# Fitting a nanobody to a helix-turn-helix domain from Filimonas

A protein surface rich in arginine and lysine poses an awkward chemical problem. Its long, charged side chains are flexible and comfortable in water, and any binder that covers them has to replace the interactions they give up. The site studied here, on an HTH araC/xylS-type domain-containing protein from Filimonas, mixed such residues with patches of hydrophobic helix.

Target sequence: MSQSPKCYSKFVVNAVWMLKQQIDACPLKRNRIPDLLNETSVGTNMIRAAFREIVGVTIVQYQMRKRLEKAAAYLAEGEHSVQQVAVICGYRNKLANFSNDFRKIHGVPPREWVRKNEPVMSDVYVQLQQEPCLML

Starting nanobody (VHH): QVQLVQSGGGLVQAGGSLRLSCAASVRGFTIDYMGWYRQAPGKQRELVADIDTDGDTIYADSGKGRFTISRDNAKNTVYLQMNRLKPEDTAVYYCHAESWSLTEDEAWGQGTQVTVSS

Modelled complex:
């Protein structure tokens, strides 16, 4: 398997990049994979495999990362509770899962994020170095 | 983890009906979506229908109006009622379950053959 990169048609590669752009632009939109498949002629297994190979993570993992990045902004605004932000990010009735995943991305639990990012805090997103360009 | 056990399927004449069932046995795995996919010989696996815990459904165009997906959350079981079956519906049908989180996990059933004779 070494030295034989997977070859995807230009059509498949373009579909992957368009999907990524959709997630980047509107990460909180409920983008269920079946909905996305109805919008393309690319088969389910093909687009999932291509996305993982090209982007480096699964479609779901990518979307959830972008949602958790958005969650930090909502918490910093101070207008939503941690539970409300979890629901907004698709963690309805899964608050513990939200807190654990948030910590994996941001290094601290959400309640600590609120305290650490009160109005005098700046440039916190710069310290989230996994995908700095995607935070813009 | 998650085991998906399918039942139903088999041979039916065109115009007939079949009901597929898939029961999930879960430990520490939250199932956000359950659904059905199918794969005909020489073709890629394609979506048939999908349903979330709130009962929100998505149907592929090929079965829309003829197929109905439903879910019993208490039993962690999903059903696919297939009516007015056509020879083009002949395929192996796979149950699918998916958890949406950073650690994303999915499970597939063993597959069941559906054959629609003319």
């Amino acid at each position: 398997m070494s030295q034989s990169p997977k070859c995807y048609s230009k059509f498949v590669v373009n579909a992957v990049w368009m999907l990524k752009q959709q997630i980047d632009a509107c990460p909180l939109k409920r983008n269920r994979i079946p909905d996305l498949l109805n919008e393309t002629s690319v088969g389910t297994n093909m687009i999932r495999a291509a996305f993982r190979e090209i982007v480096g993570v699964t479609i779901v993992q990518y979307q959830m990362r972008k949602r958790l990045e958005k969650a930090a902004a909502y918490l910093a605004e101070g207008e939503h509770s941690v539970q409300q932000v979890a629901v907004i990010c698709g963690y309805r009735n899964k608050l513990a899962n939200f807190s654990n995943d948030f910590r994996k991305i941001h290094g601290v639990p959400p309640r600590e994020w609120v305290r650490k990012n009160e109005p005098v805090m700046s440039d916190v997103y710069v310290q989230l170095q996994q995908e700095p360009c995607l935070m813009l | 983890q998650v085991q998906l056990v399918q039942s139903g399927g088999g041979l039916v004449q065109a115009g007939g009906s079949l009901r597929l069932s898939c029961a999930a046995s879960v430990r520490g795995f939250t199932i956000d979506y359950m659904g059905w996919y199918r794969q005909a010989p020489g073709k890629q696996r394609e979506l048939v229908a999908d349903i979330d815990t709130d009962g929100d459904t998505i149907y592929a165009d090929s079965g829309k109006g003829r197929f109905t997906i439903s879910r019993d959350n208490a039993k962690n079981t999903v059903y696919l009622q297939m009516n007015r079956l056509k020879p083009e519906d002949t395929a192996v049908y796979y149950c699918h379950a998916e958890s949406w989180s950073l650690t994303e996990d999915e499970a597939w059933g063993q597959g069941t053959q559906v054959t629609v004779s003319s």

All structures and binding outcomes below were computed, not measured. Residues are numbered sequentially along each chain, without an antibody numbering scheme. Each mutant was built from the running best and compared with it.

## Leu102→Ile

The Leu102→Ile mutant ranked worse than the starting design. In the binder's CDR3 loop, Leu102 had nestled against target Met64, Arg65, Leu68, Asp101, Lys104 and Ile105, with a backbone hydrogen bond to Asp101. Isoleucine has the same volume but branches nearer the backbone, which may have fitted poorly in this setting. The mutant could not be placed reliably on the target.

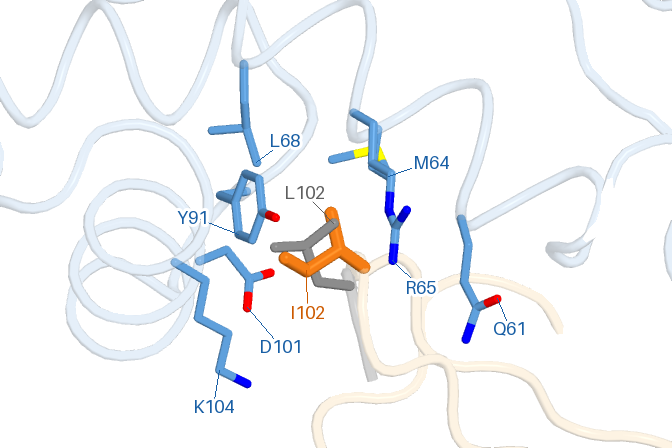
Leu102→Ile near target Met64, Arg65 and Leu68, with the old side chain in gray, the new one in orange and target residues in blue. Each close-up shows one of several predicted models, with close polar atoms joined by dashes; the discussion ignores those that don't recur across predictions.

## Ile58→Asn + Ser101→Arg

Ile58→Asn + Ser101→Arg was predicted to be deleterious. Ile58, in CDR2, had rested on target Arg32, Pro34 and Asp35, while CDR3's Ser101 only grazed the target. Asparagine gave up hydrophobic surface and arginine brought positive charge toward a basic site. Either could explain why no dependable binding mode emerged.

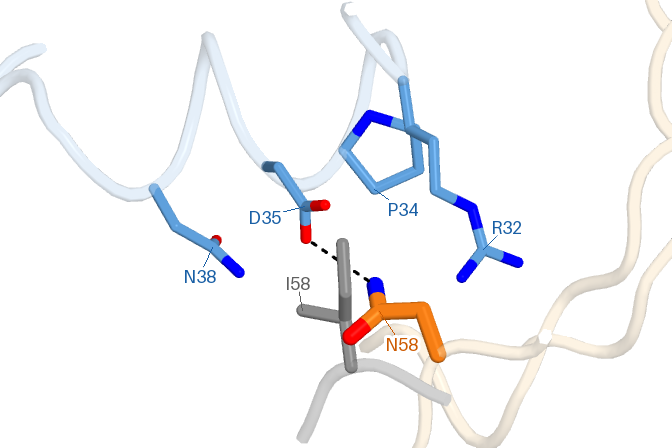
Ile58→Asn beside target Arg32, Pro34 and Asp35.

## Ile58→His + Glu98→Asp

Combining Ile58→His with Glu98→Asp was expected to reduce affinity. Histidine put a polar ring where isoleucine had met target Pro34, and aspartate shortened the CDR3 side chain that had formed a salt bridge with target Arg48. The complex became uncertain, and the two effects could not be separated.

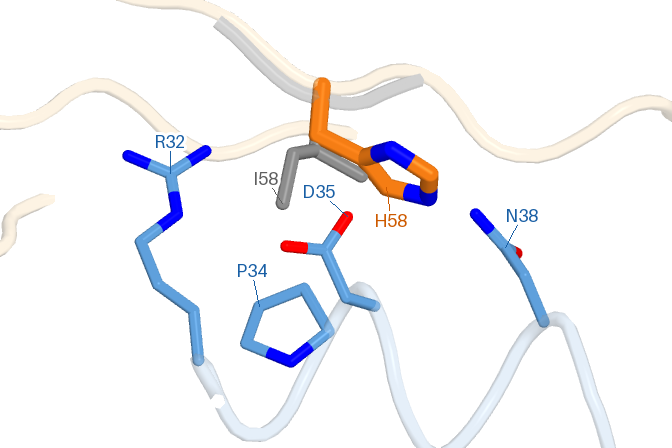
Ile58→His, overlaid on the earlier pose, near target Arg32, Pro34 and Asp35.

## Asp50→Met

Asp50→Met ranked worse. This CDR2 aspartate had paired with target Arg32, and uncharged methionine could not make that salt bridge. The lost pairing may be why the mutant had no well-defined placement.

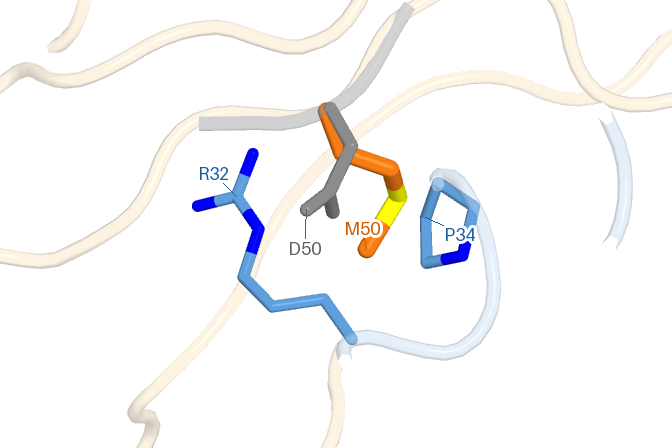
Asp50→Met, superimposed on the earlier pose, with target Arg32 and Pro34.

## Glu98→Tyr

The prediction for Glu98→Tyr was deleterious. A bulky, neutral ring replaced the carboxylate that had engaged target Arg48. With no trustworthy model of the complex, it was unclear whether size or charge mattered more.

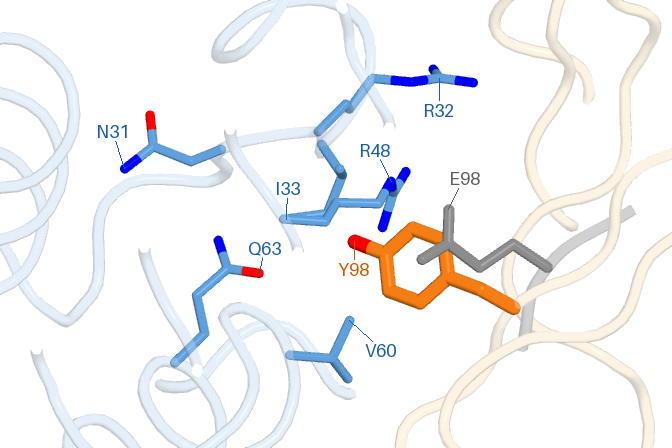
Glu98→Tyr among target Ile33, Arg48 and Val60.

## Asp50→Asn

Asp50→Asn was expected to reduce affinity. Asparagine keeps nearly the shape of aspartate, yet this mutant also lacked a convincing pose. Together with the methionine result, that suggested the charge facing target Arg32 mattered in the starting design.

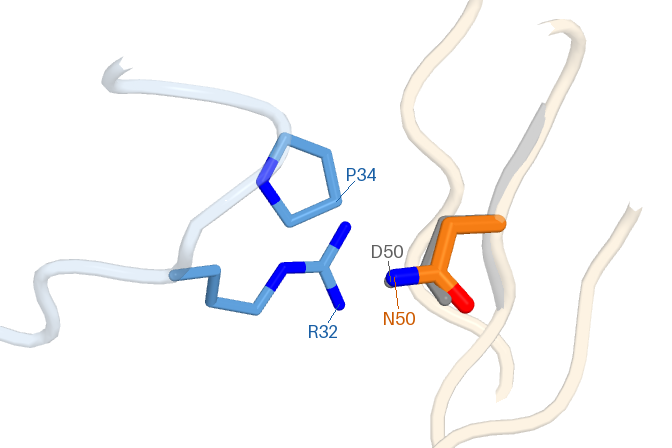
Asp50→Asn, laid over the earlier pose, beside target Arg32 and Pro34.

## Asp56→His + Thr103→Ile

The double mutant Asp56→His + Thr103→Ile ranked worse. CDR2's Asp56 had made a salt bridge with target Arg30 and a backbone hydrogen bond with Arg32, whereas CDR3's Thr103 only brushed target Lys104. The docking became unreliable. Histidine's bulk may have been awkward, but the isoleucine could equally have been responsible.

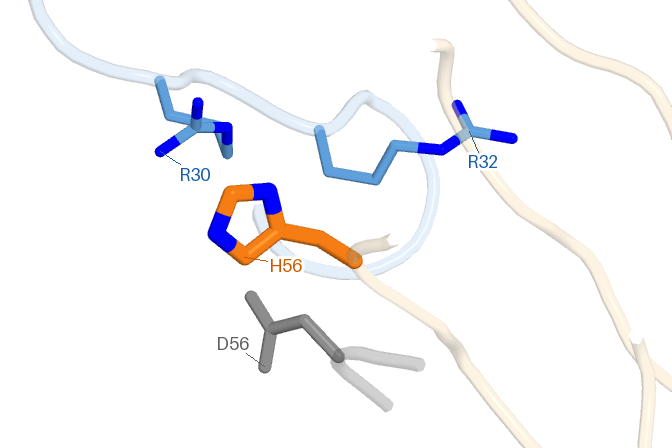
Asp56→His next to target Arg30 and Arg32.

## Leu102→Ala

Leu102→Ala was predicted to be deleterious. Alanine's lone methyl group probably left too much empty space in the target pocket around Met64, Leu68 and Ile105, and the binder found no clear position.

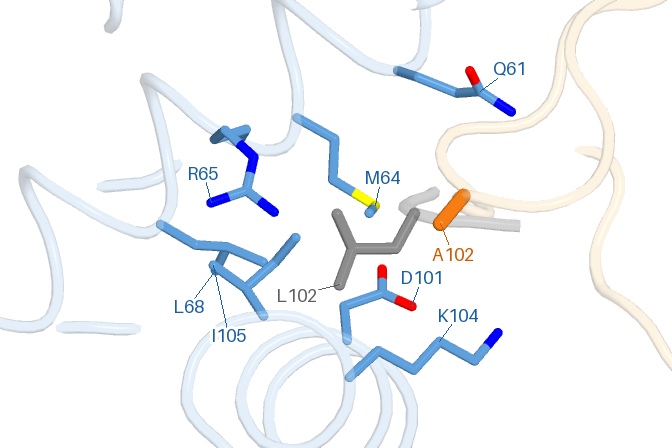
Leu102→Ala facing target Met64, Leu68 and Ile105.

## Asp32→Asn + Tyr59→Trp

Affinity was expected to fall with Asp32→Asn + Tyr59→Trp. The first mutation neutralized a CDR1 residue that had formed a salt bridge with target Lys94. The second enlarged a CDR2 residue with no consistent target contact. The lost charge was the more obvious suspect, although it was not tested alone and the resulting structure was uncertain.

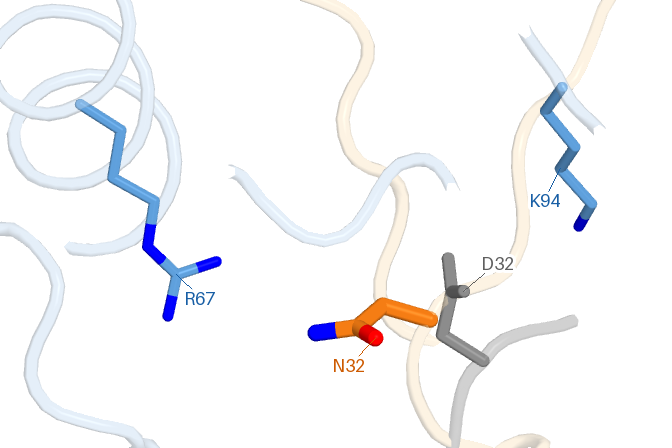
Asp32→Asn near target Arg67 and Lys94.

## Asp56→Ser

Asp56→Ser ranked better and became the running best. Serine kept the backbone hydrogen bond to target Arg32 but gave up the salt bridge to Arg30. Binder Asp54 took over that pairing, and binder Ser99 gained a hydrogen bond to target Lys94. In a loop crowded with aspartates, one charge was apparently dispensable because a neighbor could stand in.

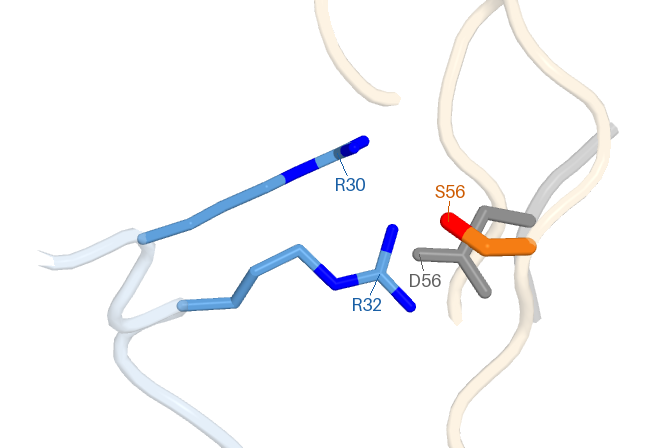
Asp56→Ser alongside target Arg30 and Arg32.

## Leu102→Phe

With Leu102→Phe, the design ranked far worse. Leucine had occupied the target pocket while making backbone hydrogen bonds to Gln61 and Asp101, but the phenylalanine mutant had no credible pose. A broad, rigid ring probably did not fit, so hydrophobicity alone seemed insufficient here.

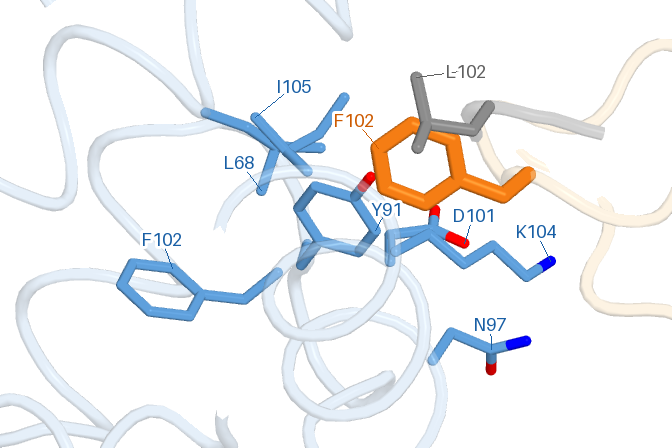
Leu102→Phe, overlaid on the earlier pose, near target Leu68, Tyr91 and Ile105.

## Ile31→Leu + Trp100→Tyr

Ile31→Leu + Trp100→Tyr ranked far better, and both mutations were carried forward. CDR1 position 31 had no lasting target contact before or after. In CDR3, Trp100 had lain against target Ile33, Val60, Gln63 and Met64. Tyrosine kept Val60, Met64 and the backbone hydrogen bond to Lys94, and reached Gly90.

The binder's framework also made new contacts, including Tyr37 with target Asn45, Gln44 with target Val42 and Glu46 with target Ser41. Meanwhile, the salt bridge from binder Glu98 to target Arg48 disappeared. The smaller ring may have let the nanobody settle differently, though Leu31 could have helped by shaping its loop.

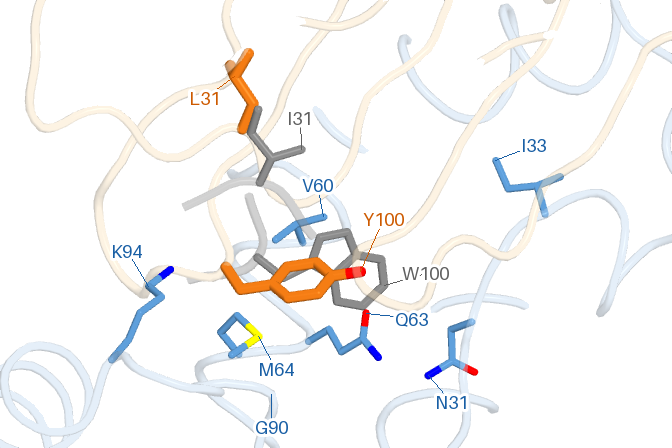
Trp100→Tyr and Ile31→Leu, with target Val60, Met64, Gly90 and Lys94.

## Ile51→Asp + Leu102→Ile

Ile51→Asp + Leu102→Ile was predicted to be beneficial, giving a new running best. CDR2 position 51 stayed peripheral, skimming target Pro34 instead of Arg32. Ile102 retained most of leucine's pocket contacts, gaining target Met64 and losing Leu68. Elsewhere, binder Thr30 gained a hydrogen bond to target Lys94 and binder Tyr33 settled on target Ile33 and Pro34, while some framework contacts were lost.

Leu102→Ile alone had ranked worse in the starting design. Its effect may depend on the surrounding mutations, or Asp51 may have outweighed a cost. The contacts did not settle which.

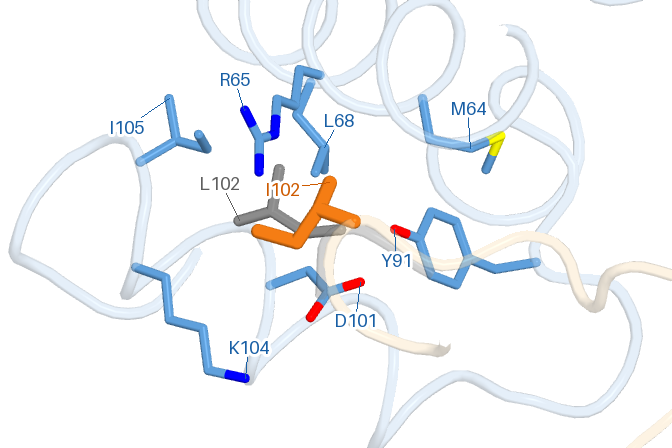
Leu102→Ile among target Met64, Arg65, Lys104 and Ile105.

## Asp50→Ser + Glu106→Gln

Asp50→Ser + Glu106→Gln ranked worse. By this stage Asp50 lay against target Pro34, which serine hardly reached. CDR3's Glu106 had formed salt bridges with target Arg48 and Arg52, whereas glutamine kept a hydrogen bond to Arg48 and the contact with Thr58. Removing acidic groups from this basic site was plausibly costly, but neither mutation was isolated.

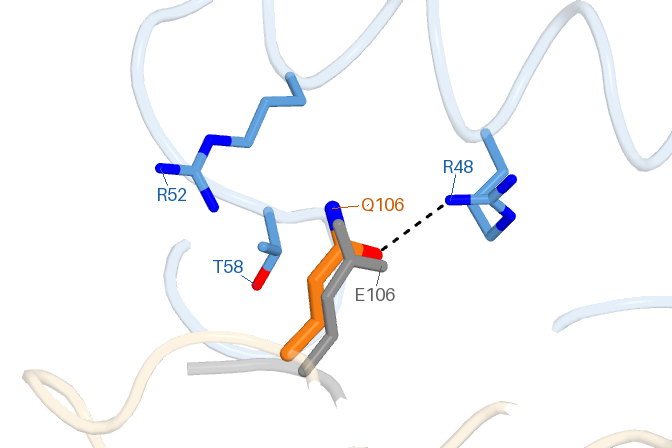
Glu106→Gln beside target Arg48, Arg52 and Thr58.

## Asp52→Gln

Asp52→Gln was expected to reduce affinity sharply. In CDR2, Asp52 had touched target Pro34 and made a salt bridge with Arg32. The longer, neutral glutamine hydrogen-bonded to target Arg30 instead, and the whole binder shifted, pulling its Tyr33 away from target Ile33, Pro34 and Val60. The aspartate seemed to have helped fix the binder's orientation.

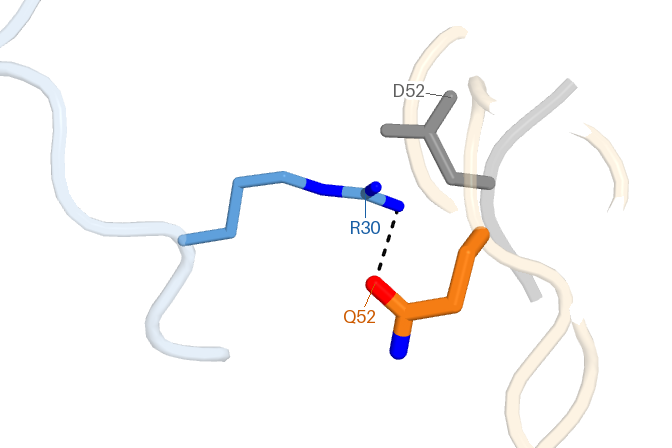
Asp52→Gln near target Arg30, with the old binder laid onto the new pose.

## Tyr33→Glu + Glu98→Arg

The Tyr33→Glu + Glu98→Arg mutant ranked far worse. CDR1's Tyr33 had covered target Ile33, Pro34 and Val60, while glutamate made only glancing contact with Pro34. Arg98 lost the glutamate's hydrogen bond to target Thr58 and placed a positive charge close to target Arg48. Lost hydrophobic packing and charge repulsion could both have contributed.

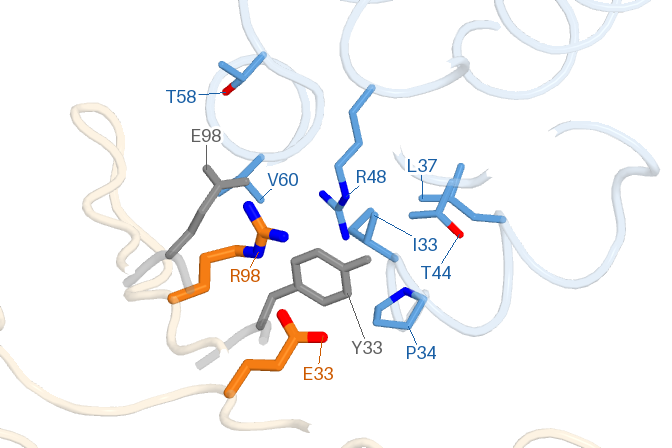
Tyr33→Glu and Glu98→Arg around target Ile33, Pro34, Arg48 and Val60.

## The overall best design

The best design carried Ile31→Leu + Ile51→Asp + Asp56→Ser + Trp100→Tyr + Leu102→Ile. It ranked far better than the start, and its interface was modelled with confidence.

Final sequence: QVQLVQSGGGLVQAGGSLRLSCAASVRGFTLDYMGWYRQAPGKQRELVADDDTDGSTIYADSGKGRFTISRDNAKNTVYLQMNRLKPEDTAVYYCHAESYSITEDEAWGQGTQVTVSS

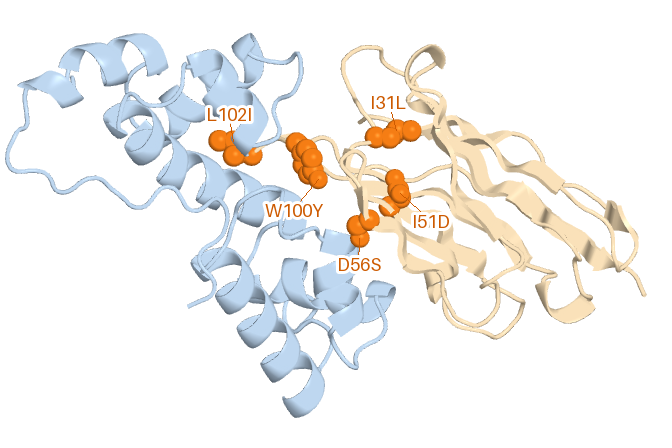
The final complex, with the target in pale blue, the binder in pale orange and the side chains that differ from the start as orange spheres.

## What this target wants

The predictions favored a hydrophobic center surrounded by well-placed acidic groups. In the center, binder Tyr33 and Tyr100 laid aromatic rings on the target surface formed by Ile33, Pro34, Val60 and Met64, and binder Ile58 added cover over target Pro34. Binder position 102 suited a medium-sized aliphatic side chain, leucine or, in the final setting, isoleucine.

Around that center, the best model paired binder Asp32 with target Lys94, Asp52 with target Arg32, Asp54 with target Arg92, Asp105 with target Arg52, and Glu106 with target Arg48 and Arg52. Every mutant that replaced binder Asp50 or Glu98 ranked worse. Yet a small, neutral serine was preferred at binder position 56, so the placement of charge appeared to matter more than its total.

The predictions argued against alanine or phenylalanine at binder position 102 and against giving up Asp52. With less certainty, since the mutations came in pairs, they also disfavored polar replacements for binder Tyr33 or Ile58 and a positive charge near target Arg48.